Client: An arginine in one of the target's loops, with threonine and serine just before it, marks the site on UPF0235 protein OM076_24185 from Solirubrobacterales. The binder is a 93-residue minibinder.

Target sequence: MTDVSVRLQPRARRDEVVGERAGAIVIRVTAPPVDGKANAALCALVARAAGVPPSRVSVVRGQTSRDKVVRVEGVDEELLKKALLSQSSN

Starting binder: SAALRELRRAFRGFFSPRDYEETMRLVREEGISAAQLRRMASYARRLMAGDDEAYWDLNEVFEEANPRGFERYLELARRNYRKLLARRARAAQ

How do they meet?

Consultant: Every structure and outcome here is computed, and none is measured. That arginine is the target's Arg66, which forms salt bridges with Glu53 and Asp57 on the binder's helix 4. On the same helix, Trp56 lies among the target's loops and Asp52 pairs with target Arg11. From helix 5, Arg78 and Arg82 reach target Asp35. Each variant is compared with the reference, the best design so far.

Client: Is the binder's Glu63Asn variant a gain or a loss for binding?

Consultant: Neither, by the prediction. Glu63, on helix 4, has no steady contact with the target, so removing its charge may matter little, though the variant's pose is uncertain. The reference stays.

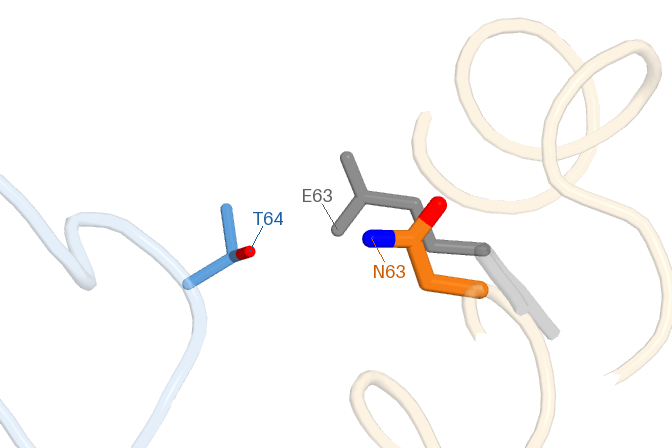
Glu63Asn near target Thr64, with the old side chain gray, the new one orange and target residues blue. Here and below, any dashes link polar atoms that lie close in one sampled model; some don't hold up in repeat predictions, and the text doesn't count them.

Client: True or false: with Leu74Glu, the binder no longer binds as well as the reference.

Consultant: True, it is predicted to bind less well. Leu74, on helix 5, only grazes target Thr64. The variant has no reliable pose, but a charge may be unwelcome where a hydrophobic side chain sat.

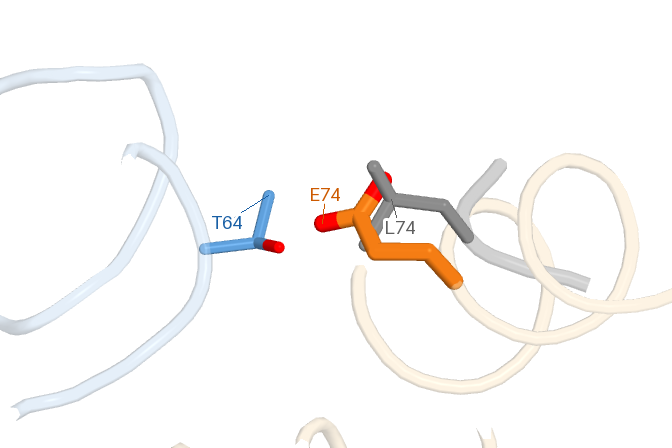
Leu74Glu beside target Thr64.

Client: Does Glu53Arg lose or gain affinity?

Consultant: It loses predicted affinity. Glu53 rests against the target's Gln9, Pro10 and Arg66, holding Arg66 through a salt bridge and a backbone hydrogen bond. The new pose is uncertain, but reversing the charge plausibly turns attraction into repulsion.

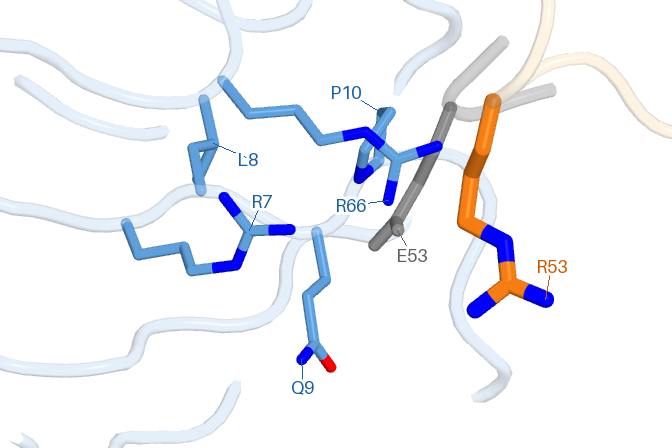
Glu53Arg with target Gln9, Pro10 and Arg66.

Client: Is Glu53Gln with Arg78Lys a gain or a loss?

Consultant: A predicted loss, with no dependable pose. Glutamine lacks the charge that pairs with target Arg66. Lysine stays positive but may not reproduce Arg78's packing on target Val34 and Asp35, or its salt bridge to the latter. Either replacement could be responsible.

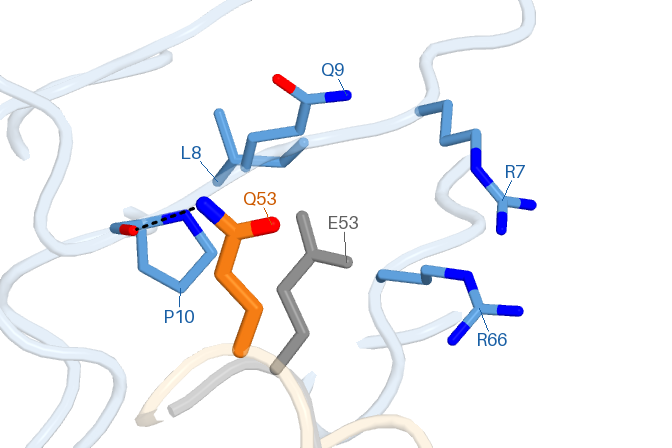
Glu53Gln with target Gln9, Pro10 and Arg66.

Client: True or false: Glu60Asn with Arg82Gln binds less well than the reference.

Consultant: True, as modelled. Glu60, on helix 4, just brushes target Ser65, while Arg82 makes a salt bridge with Asp35 that neutral glutamine cannot. That may be the cost, but the replacements come together and the pose is unresolved.

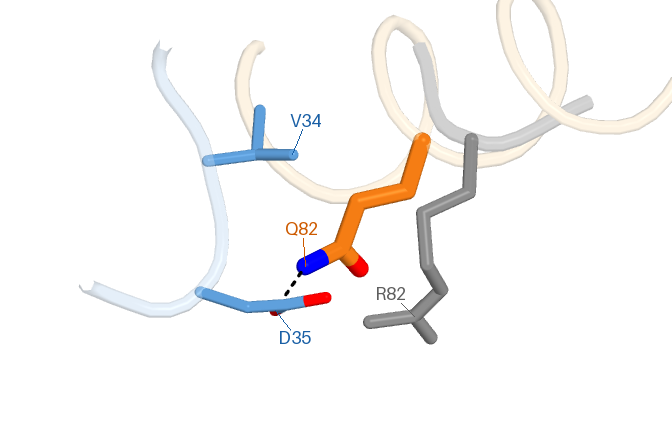
Arg82Gln with target Val34 and Asp35.

Client: Does Glu53Lys lose or gain affinity?

Consultant: It is expected to lose affinity. Again no clear pose emerges, and again a positive side chain replaces the partner of target Arg66. Lysine and arginine together suggest that this spot disfavors positive charge.

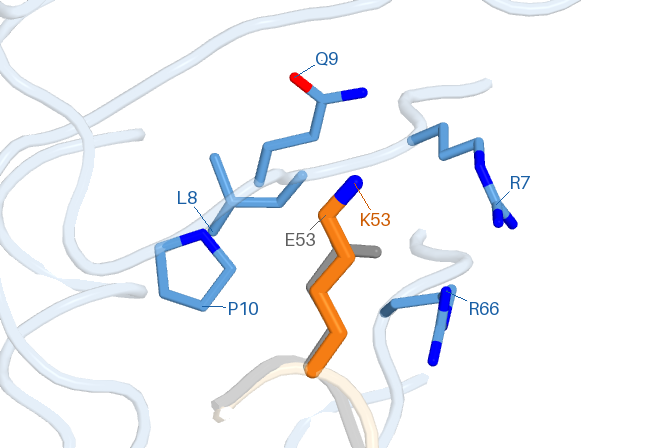
Glu53Lys, laid onto the earlier design's pose, with target Gln9, Pro10 and Arg66.

Client: Is Trp56Leu with Arg78Lys a gain or a loss?

Consultant: A computed loss. Trp56 packs against the target's Leu8, Pro10, Pro33, Ala38, Lys68 and the stretch from Thr64 to Arg66, and hydrogen-bonds to the Pro33 backbone. Leucine offers neither a broad ring nor a side-chain donor. However, the pose is uncertain, and Arg78Lys may contribute. The starting design remains the reference.

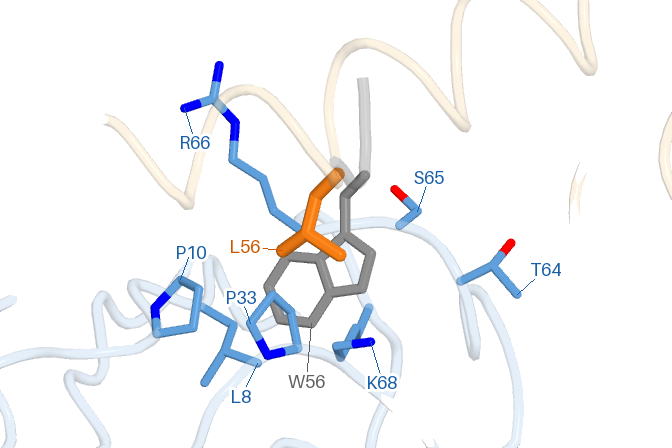
Trp56Leu among target Leu8, Pro10, Pro33, Thr64, Ser65, Arg66 and Lys68.

Client: True or false: with Arg82Tyr, the binder falls short of the reference.

Consultant: False, it is predicted to bind far better. Arg82 offers a salt bridge to target Asp35, whereas Tyr82 hydrogen-bonds to Asp35 and packs against both it and Val34. The ring probably helps by covering nonpolar surface while the hydroxyl keeps a polar link. Glu53 loses its backbone hydrogen bond to Arg66, yet this variant becomes the reference.

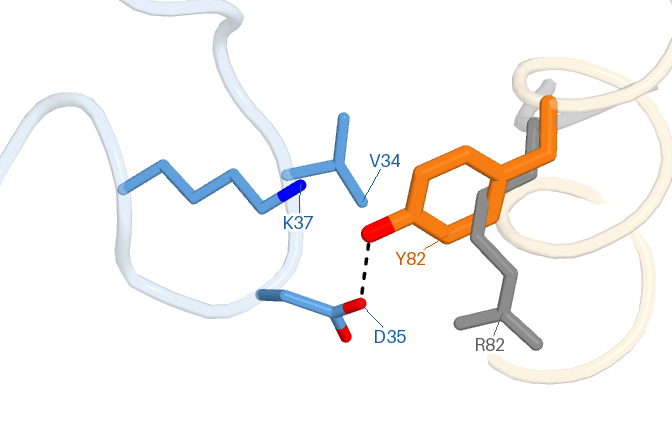
Arg82Tyr with target Val34, Asp35 and Lys37.

Client: Does Leu74Phe with Leu85Ala lose or gain affinity?

Consultant: It loses a great deal of predicted affinity. In the new reference, Leu74 packs against target Thr64, and Leu85, farther along helix 5, lightly touches Arg11 and Pro32. Phenylalanine may fit poorly, or alanine may leave a gap. Without a trustworthy pose or separate replacements, the cause stays open.

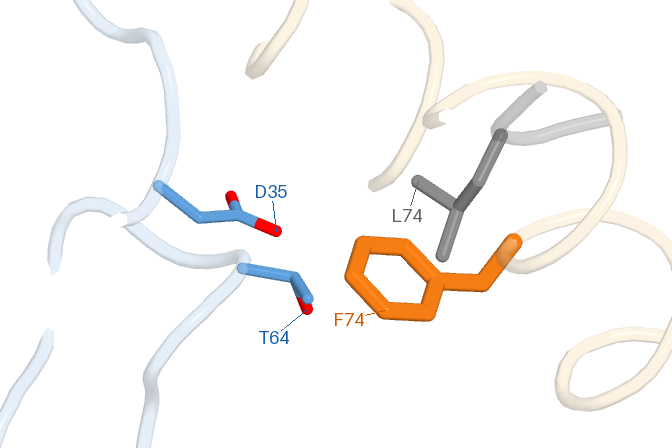
Leu74Phe with target Asp35 and Thr64.

Client: Is Phe70Met with Leu74Val a gain or a loss?

Consultant: A large predicted loss. On helix 5, Phe70 skims target Thr64 and Leu74 packs against it, but neither new residue keeps a steady target contact. Binder Glu60 also loses its packing on Ser65. The smaller side chains may leave this loop unsupported, though their effects cannot be separated.

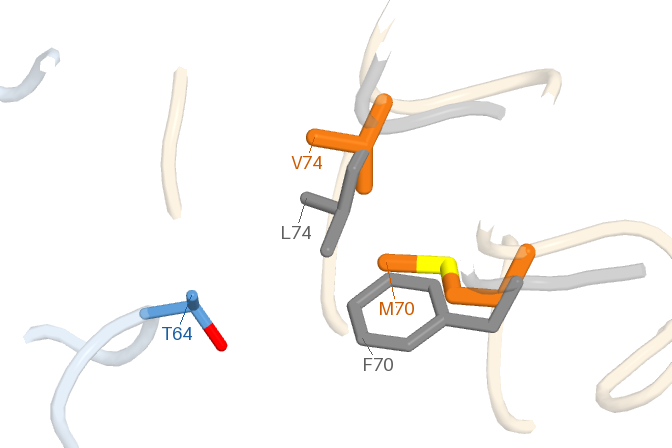
Leu74Val and Phe70Met near target Thr64.

Client: True or false: with Glu53Asp, the binder no longer matches the reference.

Consultant: False, it is modelled to bind about as well. Glu53 here forms salt bridges with target Arg7 and Arg66 and packs on Gln9, Pro10 and Arg66. The shorter aspartate loses those bridges and makes only glancing contact. Perhaps negative charge in the neighborhood matters more than a particular bridge. The reference keeps Glu53.

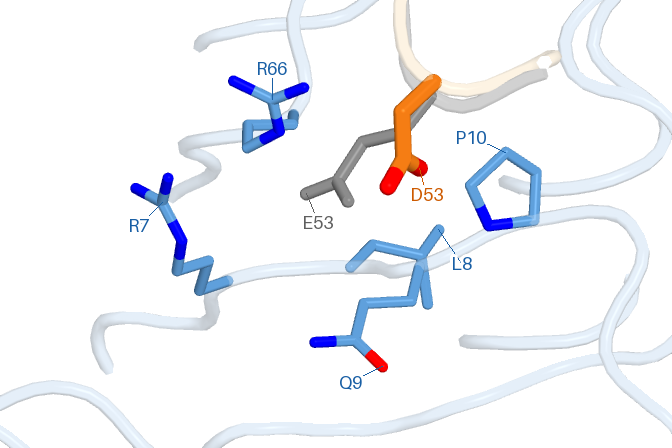
Glu53Asp with target Arg7, Gln9, Pro10 and Arg66.

Client: Does Trp56Met lose or gain affinity?

Consultant: Predicted affinity drops sharply, and no convincing pose remains. This replacement stands alone, so the loss belongs to position 56. Flexible methionine probably cannot stand in for a flat ring between the target's prolines and its Thr64 to Arg66 loop.

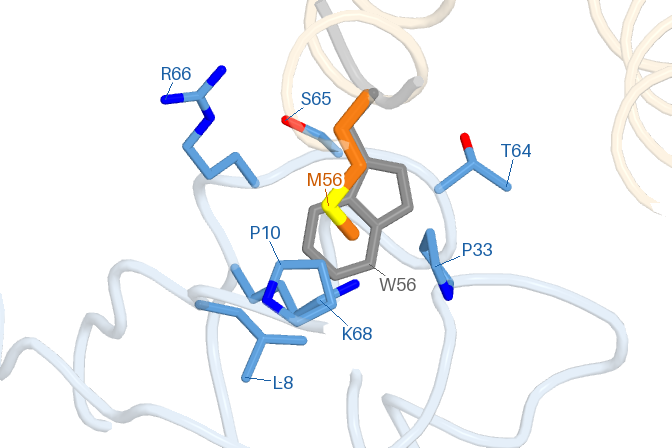
Trp56Met among target Pro10, Pro33, Thr64, Ser65 and Arg66.

Client: Is Leu74Met a gain or a loss?

Consultant: A large computed loss, with the pose in doubt. Methionine is hydrophobic too, so leucine's particular shape may matter, against target Thr64 or within the binder itself. The modest contact alone does not explain so large an effect.

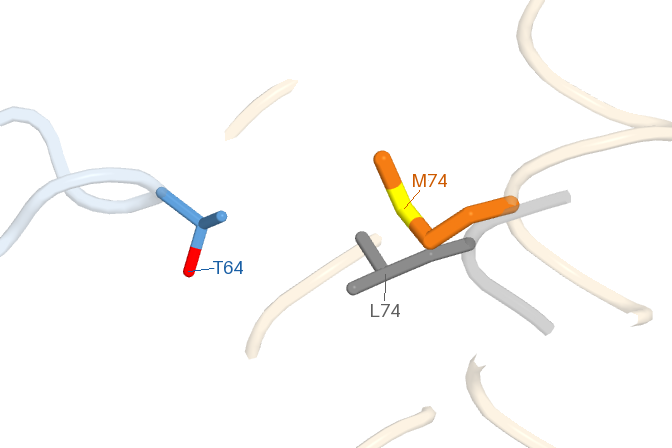
Leu74Met beside target Thr64.

Client: True or false: Leu85Asp leaves the binder weaker than the reference.

Consultant: False, it is predicted to bind better. Leu85 hardly reaches target Arg11 and Pro32, while Asp85 forms a salt bridge with Arg11, as Asp52 loses its own. Binder Tyr81 gains packing on Pro32, and binder Arg46 and Arg88 no longer sit close to target Arg66 and Arg11, respectively. An acid seems to suit this positive patch, and the variant becomes the reference.

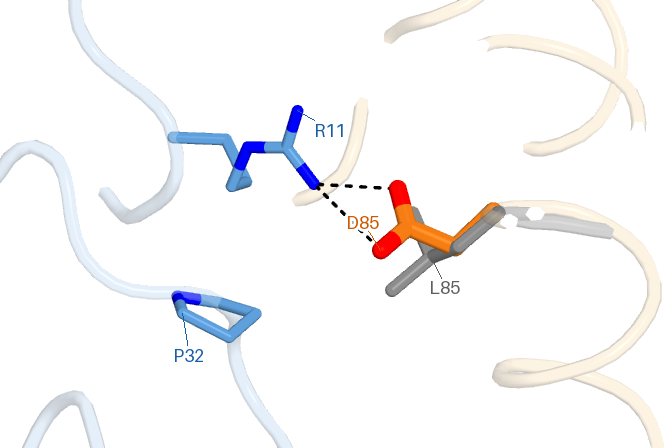
Leu85Asp with target Arg11 and Pro32.

Client: Does Trp56Tyr with Asp57Ser lose or gain affinity?

Consultant: It gains predicted affinity. Tyr56 keeps the packing on target Pro10, Pro33 and Thr64 to Arg66, but gives up Leu8, Ala38, Lys68 and the hydrogen bond to Pro33. Ser57 trades a salt bridge with Arg66 for a faint touch, while binder Glu60 gains a hydrogen bond to that arginine's backbone. A smaller aromatic ring appears sufficient, but the contacts do not readily explain the gain, and neither replacement can claim it alone. Both carry forward.

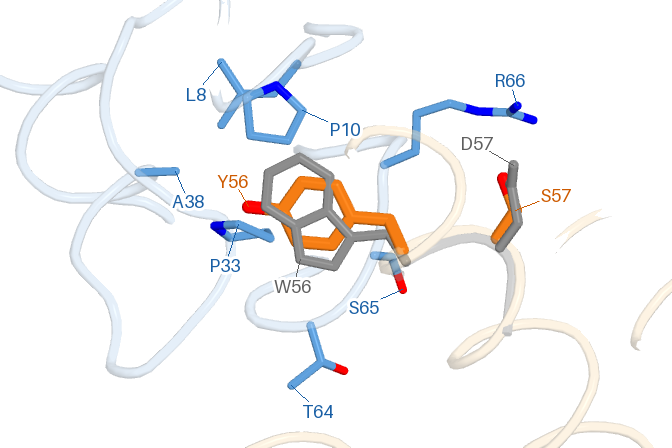
Trp56Tyr and Asp57Ser among target Pro10, Pro33, Thr64, Ser65 and Arg66.

Client: Is Glu53Asp with Tyr55Val a gain or a loss?

Consultant: A predicted gain. Asp53 gives up the bridge to target Arg7 and the packing on Arg66, but keeps the Arg66 salt bridge and adds a backbone hydrogen bond there. On helix 4, Val55 keeps Tyr55's contact with Pro33 and loses Val34. Binder Asp52 regains its Arg11 bridge and packs on Pro33, and Ser57 hydrogen-bonds to Arg66. Glu60 loses its contacts with Ser65 and Arg66, but also moves away from the like-charged target Asp67. The helix may seat better overall. Glu53Asp alone makes no clear difference in an earlier background, so the credit stays with the pair, and both are kept.

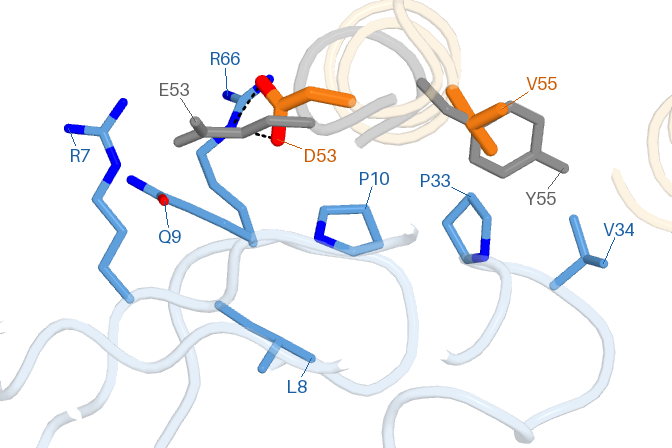
Glu53Asp and Tyr55Val with target Arg7, Pro33, Val34 and Arg66.

Client: Which design is best overall?

Consultant: That last variant, which carries Glu53Asp, Tyr55Val, Trp56Tyr, Asp57Ser, Arg82Tyr and Leu85Asp. It is predicted to bind far better than the start, with a confidently modelled interface.

Final binder: SAALRELRRAFRGFFSPRDYEETMRLVREEGISAAQLRRMASYARRLMAGDDDAVYSLNEVFEEANPRGFERYLELARRNYYKLDARRARAAQ

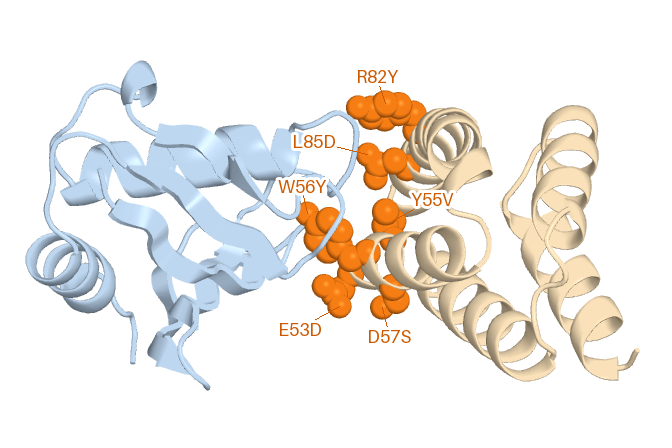
The whole final complex, with the target pale blue, the binder pale orange and side chains that differ from the start as orange spheres.

Client: What does this target want from a binder?

Consultant: The predictions favor an aromatic ring at binder position 56, between target Pro10, Pro33 and the Thr64 to Arg66 loop. Around it, they favor acids facing the target's arginines: position 53 toward Arg66, and 52 and 85 toward Arg11. Ser57 and Asn59 add hydrogen bonds to Arg66 and the Thr64 backbone, and valine suffices at 55 against Pro33.

On helix 5, they favor leucine at 74 against Thr64 and tyrosine at 82, the clearest single gain, against Val34 and Asp35. Tyr81 covers Pro32 to Val34 and hydrogen-bonds to Arg11, while Arg78 pairs with Asp35, though neither is tested alone.

They argue against positive charge at 53, nonaromatic side chains at 56, and replacing Leu74, even with something similar. Positive residues near the target's arginines also deserve caution, and binder Arg88 is again close to Arg11 in the final design.